# Substitutions in a minibinder against citrate lyase holo-[acyl-carrier protein] synthase

The target, an enzyme from Eubacteriales (possibly just one domain of it): MNNTKISKLQEILEGREKRAHLQKKLLETYNIPLASFTLNIPGPEKNSPILKKIHHIGASILEEELRKRSIPLIYSETNESAAGPEQFFCIDWDATSIKRLTVSIEEKDDLGRLFDFDVFNENGSQISRQLLGLQGRKCLLCHEKPAICSRNKSHSLEELLKAVYNTIKDYESKK

The starting binder, 63 residues long: QDIDEELARIQRRKSIVRSYLESEAHHHHHHHHHHHHHHHHHELEIAFEKLLMLILLYFPKDR

Modelled complex:
Amino acid sequence: MNNTKISKLQEILEGREKRAHLQKKLLETYNIPLASFTLNIPGPEKNSPILKKIHHIGASILEEELRKRSIPLIYSETNESAAGPEQFFCIDWDATSIKRLTVSIEEKDDLGRLFDFDVFNENGSQISRQLLGLQGRKCLLCHEKPAICSRNKSHSLEELLKAVYNTIKDYESKK
Amino acid sequence: QDIDEELARIQRRKSIVRSYLESEAHHHHHHHHHHHHHHHHHELEIAFEKLLMLILLYFPKDR
């Protein structure tokens, strides 16, 4: 039926597994908070050249913010898999403060809706927007939570991808 | 640890995919007029499609 999509799903799951193992290894190695950066892109294709460029832009924004604040970036590592480009940041700063910074990037930058920063404290517990009293992310096309839009099939994959690429196109036109 | 919970979720999802593939291969290999297991294939197909739609291919981060 959808054998190509099934094979891609297996590869994406394997990529996510590798990500989790790397996160665990880095937390054990450095024993400081970790920011794990990916893109929030729907659909099976996560590694096109434009998506890799967008990922690099987001990583550079975080690096510059850390530099401006004199926050030590102790270690950074990239990884690529079928789950998309990934970058990990071991940061010697309070995990809650890191999460507030990454949420600010996600909310203020024109591409921020596409950025997905996961922050873990040194014990491997994720710092969520909810933990900080912040509103969750919203659907790219409506004001509902993405889980609700997905369950209700409120938007086709084609519509969601169009919104993503329009966001990128708008960003490119303003540089 | 939230990372260990994510790993467990990944393993369950990999198991769903594997079971679906094995069910599809077995069904195609026994290509005769026996349709007595169609109900079970539909349930597994629905679970697999839901997994595709909600979490991994269409909405990779559910927030």
């Amino acid at each position: 039926m959808n054998n190509t999509k099934i094979s891609k799903l297996q590869e994406i799951l394997e990529g996510r597994e590798k990500r989790a193992h790397l996160q665990k290894k880095l937390l054990e190695t450095y024993n400081i908070p970790l920011a794990s950066f990916t893109l929030n892109i729907p659909g099976p294709e996560k590694n096109s050249p434009i998506l890799k460029k967008i990922h690099h832009i987001g990583a550079s924004i975080l690096e510059e913010e850390l530099r401006k604040r004199s926050i030590p970036l102790i270690y950074s590592e990239t990884n690529e898999s079928a789950a998309g480009p990934e970058q990990f940041f071991c940061i010697d700063w309070d995990a809650t403060s890191i999460k507030r910074l990454t949420v600010s990037i996600e909310e203020k930058d024109d591409l921020g809706r596409l950025f997905d920063f996961d922050v873990f404290n040194e014990n491997g517990s994720q710092i969520s927007r909810q933990l900080l009293g912040l509103q969750g992310r919203k659907c790219l096309l409506c004001h509902e939570k993405p889980a609700i839009c997905s369950r209700n099939k409120s938007h086709s994959l084609e519509e969601l991808l169009k919104a993503v690429y329009n966001t990128i196109k708008d960003y490119e036109s303003k540089k | 640890q939230d990372i260990d919970e994510e790993l467990a979720r990944i393993q369950r999802r990999k198991s769903i995919v594997r079971s679906y593939l094995e069910s599809e291969a077995h069904h195609h290999h026994h290509h005769h007029h026996h349709h007595h297991h169609h109900h079970h294939h539909h349930e597994l197909e629905i679970a697999f499609e839901k997994l595709l739609m909600l979490i991994l291919l269409y909405f990779p981060k559910d927030r």

The binder's first helix lies along the target's N-terminal helix, from target Ile6 to Lys24. Its second helix meets target Ile6, Leu9 and Leu13 and the loop around Gly43, and its tail reaches toward target Asp116 and Asp118. All structures and binding outcomes here are computed estimates, and none has been measured. Each candidate is built on, and compared with, the best design so far, called the incumbent.

## 1. Gln1Thr/Glu6Trp/Ile10Ser

Binder Gln1 grazes target Asn123 and Gly124, Glu6 has no steady partner, and Ile10 packs on target Arg16 and Glu17. Incorporating these substitutions is predicted to reduce affinity sharply, and no reliable pose emerges. Ile10Ser removes the only substantial packing of the three, which makes it a suspect, though it is not isolated here.

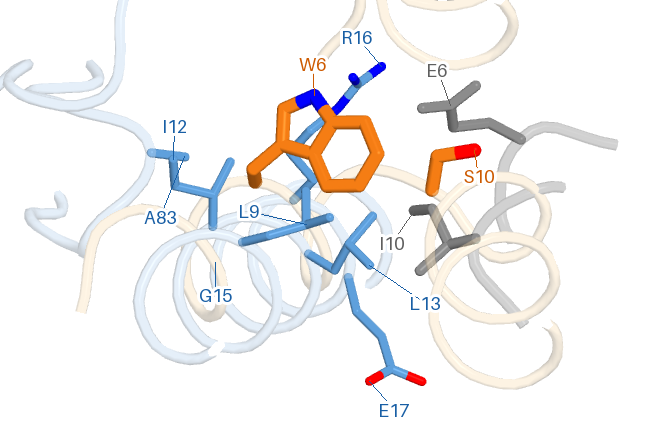
Ile10Ser and Glu6Trp overlaid on the earlier pose near target Leu13, Arg16 and Glu17, with old side chains gray, new ones orange and target residues blue. These views use one predicted model apiece and draw its polar contacts as dashes; the text goes by what most predictions agree on, which may be fewer bonds.

## 2. Arg13Asn/Tyr58Phe

Binder Arg13 rests on target Leu13, close to the like charge of target Arg16, while Tyr58 rests on target Leu157. The binder with this pair should bind about as avidly as the incumbent, which stays. Asn13 keeps the Leu13 contact, Phe58 shifts to target Leu160, and binder Arg63 loses its salt bridge to target Asp116. Any relief from repulsion seems small or offset.

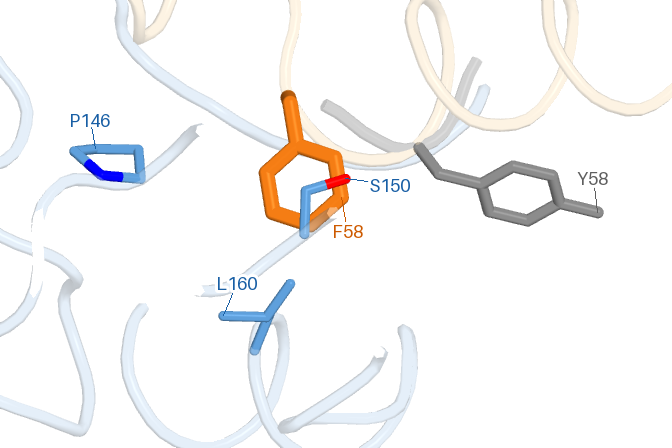
Tyr58Phe, with the old binder overlaid on the new pose, near target Pro146, Ser150 and Leu160.

## 3. Ile55Val/Leu56Val/Phe59Pro

Binder Ile55 hardly reaches target Arg16, Leu56 packs on target Leu9 and Leu13, and Phe59 lies on target Ser150 and Leu160. Taken as a set, these substitutions appear to favor binding in the prediction, and the candidate becomes the incumbent.

Val55 now packs on target Leu9, Ile12 and Leu13, with a backbone hydrogen bond to Arg16. Val56 meets target Leu9, Ile12 and Pro44 and bonds backbone to backbone with Gly43, while Pro59 settles on target Ile41 and Pro42. Smaller nonpolar side chains may let this segment sit closer, although no single substitution can take the credit.

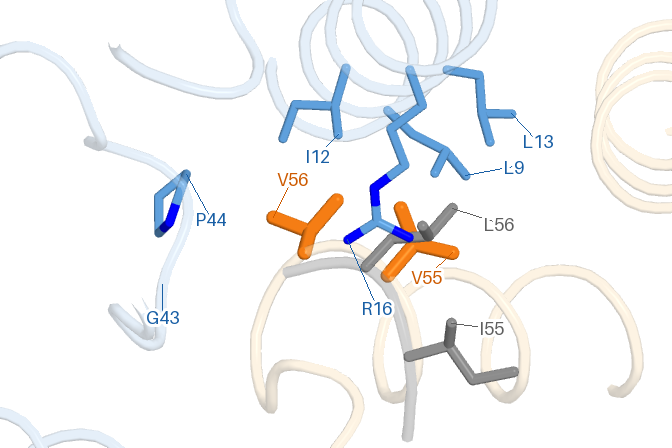
Leu56Val and Ile55Val beside target Leu9, Ile12, Leu13, Arg16, Gly43 and Pro44.

## 4. Ile10Tyr

Binder Ile10 lies against target Arg16 and Glu17, whose long side chains offer nonpolar stems. The predicted outcome, relative to the incumbent, is a large loss, without a dependable pose. Since the serine variant also fares poorly, this spot may need a closely fitting nonpolar group, which a long aromatic ring would not supply.

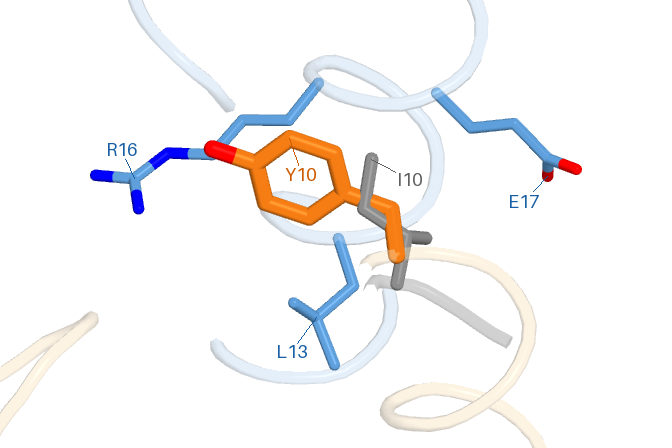
Ile10Tyr beside target Leu13, Arg16 and Glu17.

## 5. Ile10Ala/Lys61Ile

Binder Ile10 covers target Arg16 and Glu17, and Lys61 only brushes target Asn40. The forecast for this pair on the target: probable severe impairment. Ala10 retains Glu17 but loses Arg16, while Ile61 finds target Arg137 and Pro146. Elsewhere, binder Leu51 and Leu52 lose their respective contacts with target Leu9 and Lys5. Alanine is plausibly too small here, though Lys61Ile may contribute.

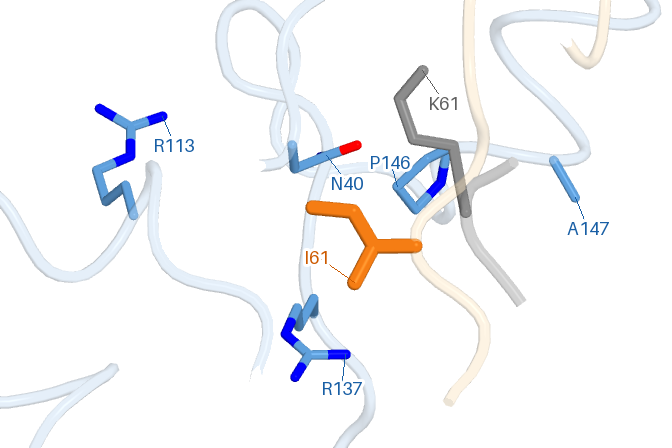
Lys61Ile near target Asn40, Arg137 and Pro146.

## 6. Ile3Met/Leu7Asp/Val56Phe

Binder Ile3 nestles among target Ala20, Gln23, Lys24 and Phe120. Leu7 covers target Ala20 and His21, and Val56 fits against target Leu9, Ile12, Gly43 and Pro44. The combination is predicted to be strongly unfavorable for binding, and its placement is uncertain. Aspartate puts charge on a packing surface and phenylalanine may crowd valine's niche, but the effects cannot be separated.

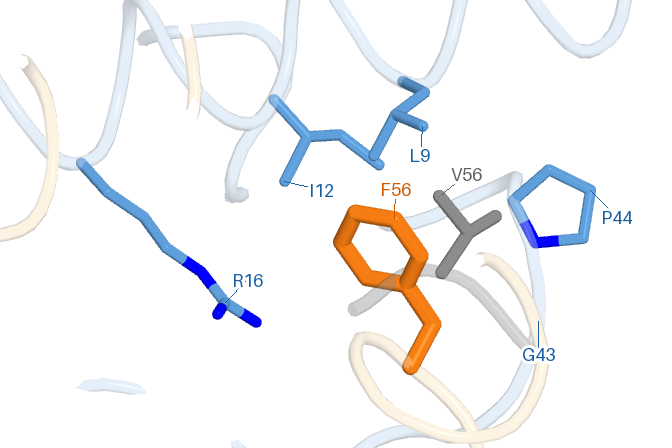
Val56Phe overlaid on the earlier pose near target Leu9, Ile12, Gly43 and Pro44.

## 7. Ile3Phe/Val17Trp/Pro60Asp

Binder Ile3 occupies the patch by target Ala20 and Phe120, Val17 packs on target Leu9 and Gln10, and Pro60 skims target Asn40. Incorporating all three substitutions is expected to cut affinity steeply. No convincing complex is modelled, perhaps because two large rings replace compact side chains on the contact face.

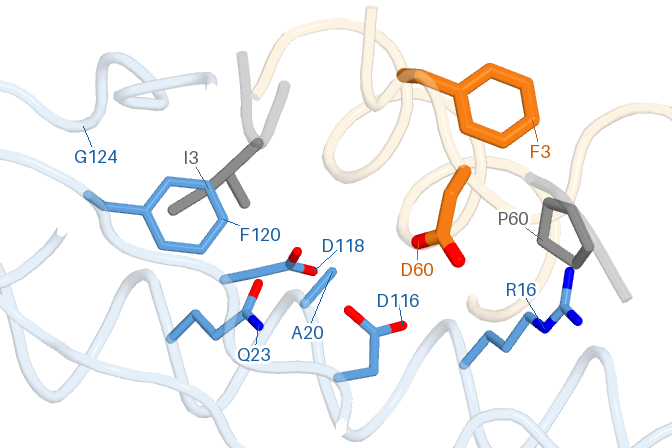
Ile3Phe and Pro60Asp overlaid on the earlier pose near target Ala20, Gln23, Asp116 and Phe120.

## 8. Leu7Trp

Binder Leu7 sits on target Ala20 and His21. The binder with tryptophan here should bind far less avidly than the incumbent, and it has no trustworthy pose. Together with the aspartate variant, this suggests that position 7 needs moderate size as well as nonpolar character.

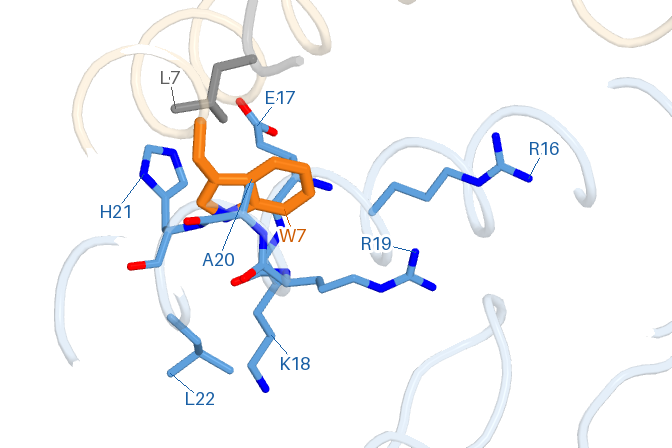
Leu7Trp overlaid on the earlier pose near target Glu17, Ala20 and His21.

## 9. Leu21Ile

Binder Leu21 packs on target Ile6. Taken on its own, Leu21Ile appears to favor binding in the model, so it is carried forward. Ile21 touches the same residue, and binder Phe48 adds a contact with target Lys5. Moving the side chain's branch point may subtly adjust the fit, but the contacts explain little.

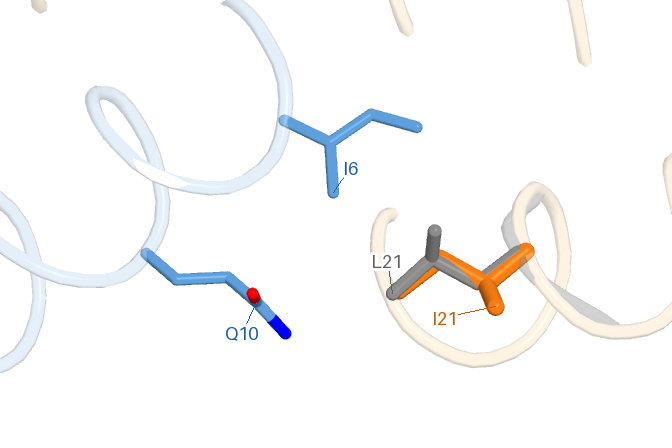
Leu21Ile beside target Ile6 and Gln10.

## 10. Asp2Glu/Lys14Phe/Lys61Arg

Binder Asp2 hydrogen-bonds to the backbone of target Gly124 and Gln126. Lys14 packs on target Leu13 and forms salt bridges with Glu14 and Glu17, while Lys61 touches target Asn40 and Pro146. Against the incumbent, the computed outcome is a heavy loss, with no settled pose. Phenylalanine cannot pair with the two glutamates, which is one possible cause.

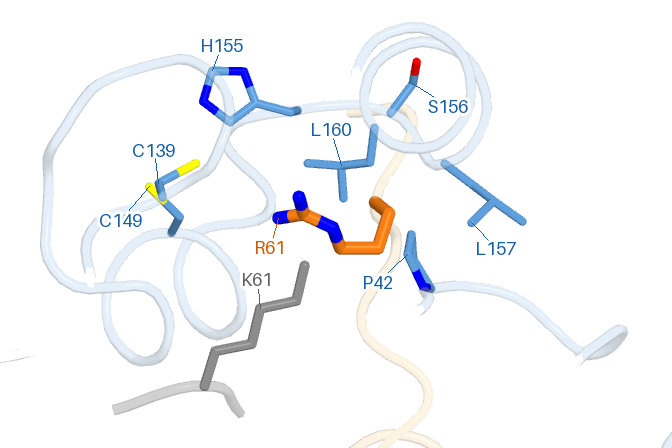
Lys61Arg overlaid on the earlier pose near target Pro42, His155 and Leu157.

## 11. Pro60Asp

Binder Pro60 has no lasting target contact in the incumbent. The prediction for Pro60Asp: a probable wash, so it is not kept. Asp60 just reaches target Ala147, and binder Lys61 trades target Pro146 for a salt bridge with Asp116. This tolerance points toward the aromatic substitutions as the trouble in candidate 7.

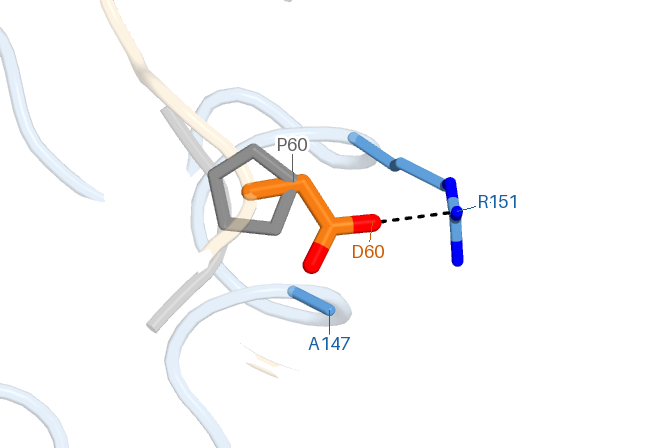
Pro60Asp near target Ala147 and Arg151.

## 12. Arg63Gly

Binder Arg63 ends the chain with a salt bridge to target Asp118. Arg63Gly is predicted to be neutral for binding and is not adopted. Gly63 merely brushes target Gln126, Ser128 and Arg137. An ion pair at a presumably mobile chain end seems to be worth little.

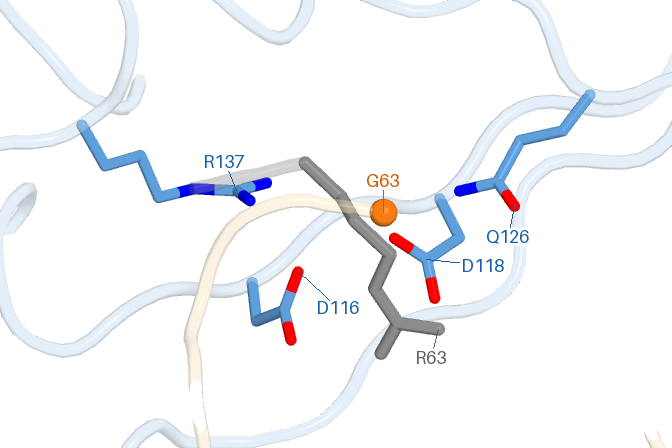
Arg63Gly near target Asp116, Asp118, Gln126 and Arg137.

## 13. Phe48Leu/Lys61Arg

Binder Phe48 covers target Lys5, Ile6 and Leu9, and Lys61 lies on target Asn40 and Pro146. Incorporating both substitutions is not expected to alter affinity, and the incumbent stands. Leu48 keeps Ile6 and Leu9 and exchanges Lys5 for target Met1. Arg61 keeps its neighbors and adds a hydrogen bond to Asn40. The ring at 48 looks dispensable.

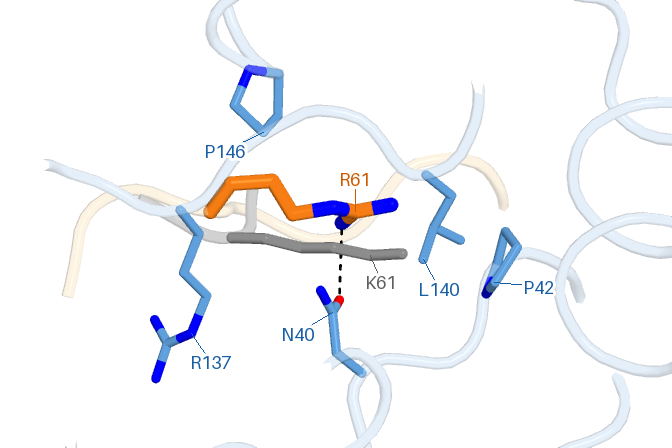
Lys61Arg beside target Asn40, Arg137 and Pro146.

## 14. Asp4Tyr/Val55Gln

Binder Asp4 forms a salt bridge with target Lys24, and Val55 packs on target Leu9, Ile12, Leu13 and Arg16. The binder with this pair should bind less avidly than the incumbent. Tyr4 packs on Lys24 and hydrogen-bonds to target Glu28. Gln55 gains a hydrogen bond to Arg16 but gives up all three nonpolar partners. The new bonds probably fail to repay the lost packing and charge pairing.

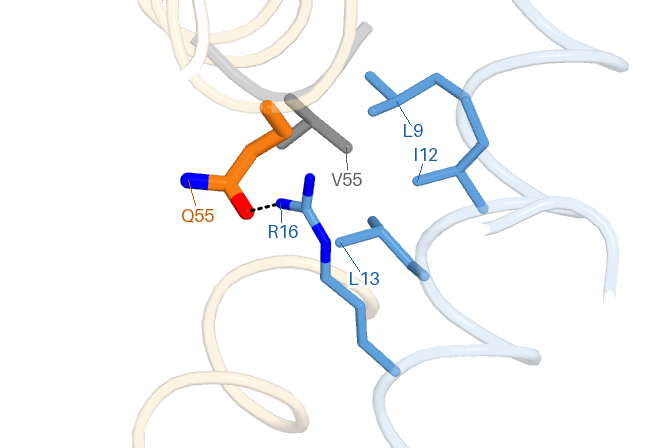
Val55Gln beside target Leu9, Ile12, Leu13 and Arg16.

## 15. Asp2Asn

Binder Asp2 packs on target Ser125 and Gln126 and hydrogen-bonds to the backbone of Gly124 and Gln126. Taken alone, Asp2Asn appears binding-neutral in the calculation and is left behind. Asn2 makes only faint contact, but binder Gln1 and Ile3 form backbone bonds to target Gln126 and Gly124, respectively. The neighbors seem to compensate.

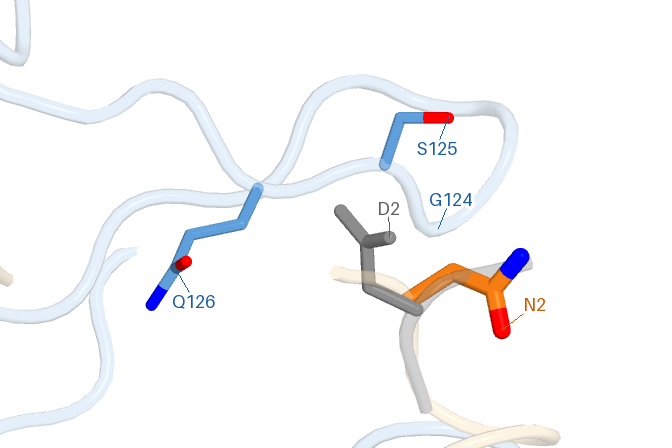
Asp2Asn beside target Gly124, Ser125 and Gln126.

## 16. Leu7Gln/Met53Ile/Val55Ile

Binder Leu7 packs on target Glu17, Ala20 and His21, Met53 on target Lys153, and Val55 on the patch from target Leu9 to Arg16. The predicted outcome against the incumbent is a large loss. Ile55 preserves valine's contacts, whereas Gln7 and Ile53 barely reach the target, and binder Ile3 loses target Ala20. Given the earlier results at position 7, losing leucine is the likeliest cause, though it is not isolated.

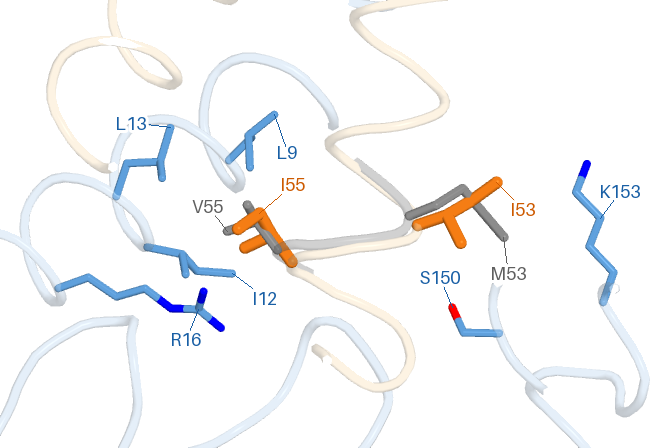
Val55Ile and Met53Ile near target Leu9, Ile12, Leu13, Arg16 and Lys153.

## 17. Lys61Arg

Binder Lys61 rests on target Asn40 and Pro146. The modelled effect of Lys61Arg on binding the target: a probable wash, leaving the incumbent in place. Arg61 now packs on target Arg137 and forms a salt bridge with Asp116. Its partners differ from those in candidate 13, suggesting an adaptable tail and shifting suspicion in candidate 10 to the other two substitutions.

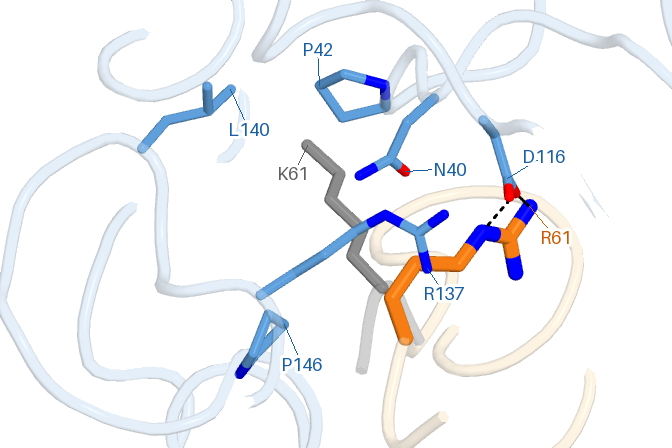
Lys61Arg near target Asn40, Asp116, Arg137 and Pro146.

## 18. Gln1Leu/Ile10Leu/Leu57Met

Binder Gln1 touches target Asn123 and Gly124, Ile10 packs on target Arg16 and Glu17, and Leu57 bonds backbone to backbone with target Gly43. This set is computed to be very unfavorable for binding and yields no credible pose. Even leucine may lack the shape needed at position 10, although the accompanying substitutions leave that open.

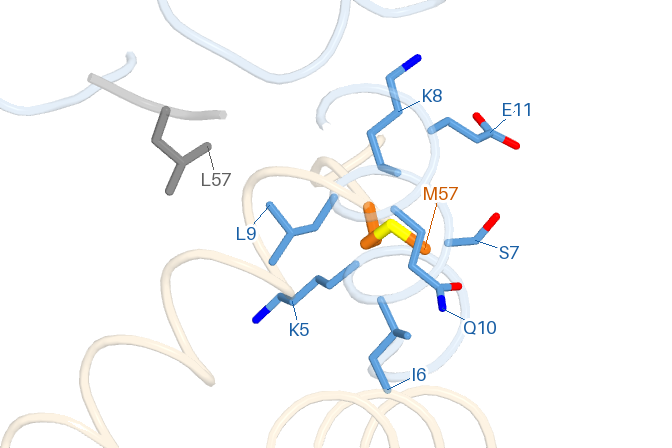
Leu57Met overlaid on the earlier pose near target Lys5, Ile6, Leu9 and Gln10.

## 19. Phe48Val/Asp62Gly

Binder Phe48 packs on target Lys5, Ile6 and Leu9, while Asp62 has no steady partner. Incorporating this pair is predicted to boost affinity, making it the new incumbent.

Val48 touches only target Met1, which binder Tyr20 now also contacts. The backbone of Gly62 hydrogen-bonds to target Asp116 and Arg137, and binder Arg63 packs on target Ser128 while losing its salt bridge to Asp118. Glycine may let the tail bend closer and removes a negative charge near an acidic patch, but either substitution could drive the gain.

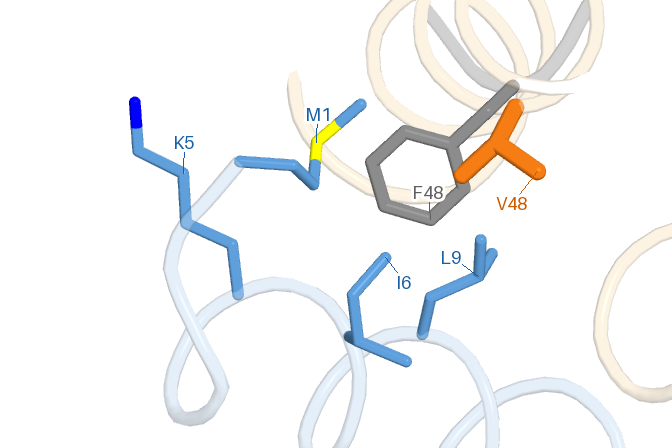
Phe48Val near target Met1, Lys5, Ile6 and Leu9.

## What this target wants from a binder

The best design overall is candidate 19: QDIDEELARIQRRKSIVRSYIESEAHHHHHHHHHHHHHHHHHELEIAVEKLLMLVVLYPPKGR

It carries Leu21Ile/Phe48Val/Ile55Val/Leu56Val/Phe59Pro/Asp62Gly. Its interface is modelled with confidence, and it is predicted to bind far better than the starting binder.

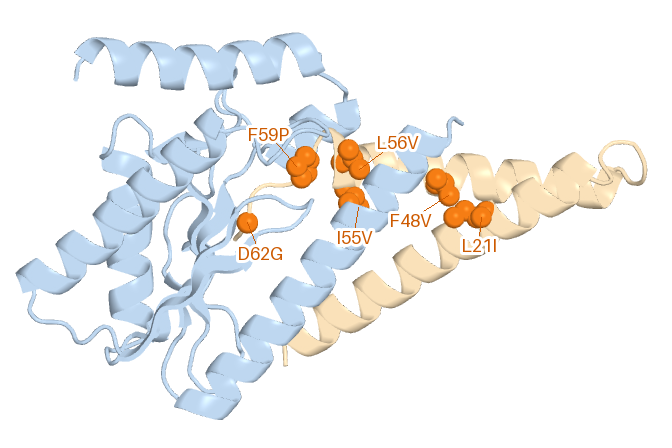
The whole final complex, with the target pale blue, the binder pale orange and side chains that differ from the start as orange spheres.

The predictions favor compact aliphatic side chains along the target's N-terminal helix. On the binder's first helix, that means Ile3 by target Ala20 and Phe120, Leu7 on Ala20 and His21, Ile10 on Arg16 and Glu17, Val17 on Leu9, and Ile21 on Ile6. The evidence is most direct at 7, 10 and 21, where single substitutions change the outcome. On the second helix, the predictions favor valines at 55 and 56, introduced together with Pro59, against target Leu9, Ile12 and the Gly43 loop.

Binder Asp4 and Lys14 complement target Lys24 and Glu17 and look worth keeping, though neither is tested alone. The tail is more forgiving: single substitutions at 60, 61 and 63 make no predicted difference, and the favored design uses backbone bonds from Gly62.

The predictions argue against large aromatics on the first helix's contact face, against small or polar replacements at 7 and 10, and against trading nonpolar packing at 55 for a hydrogen bond.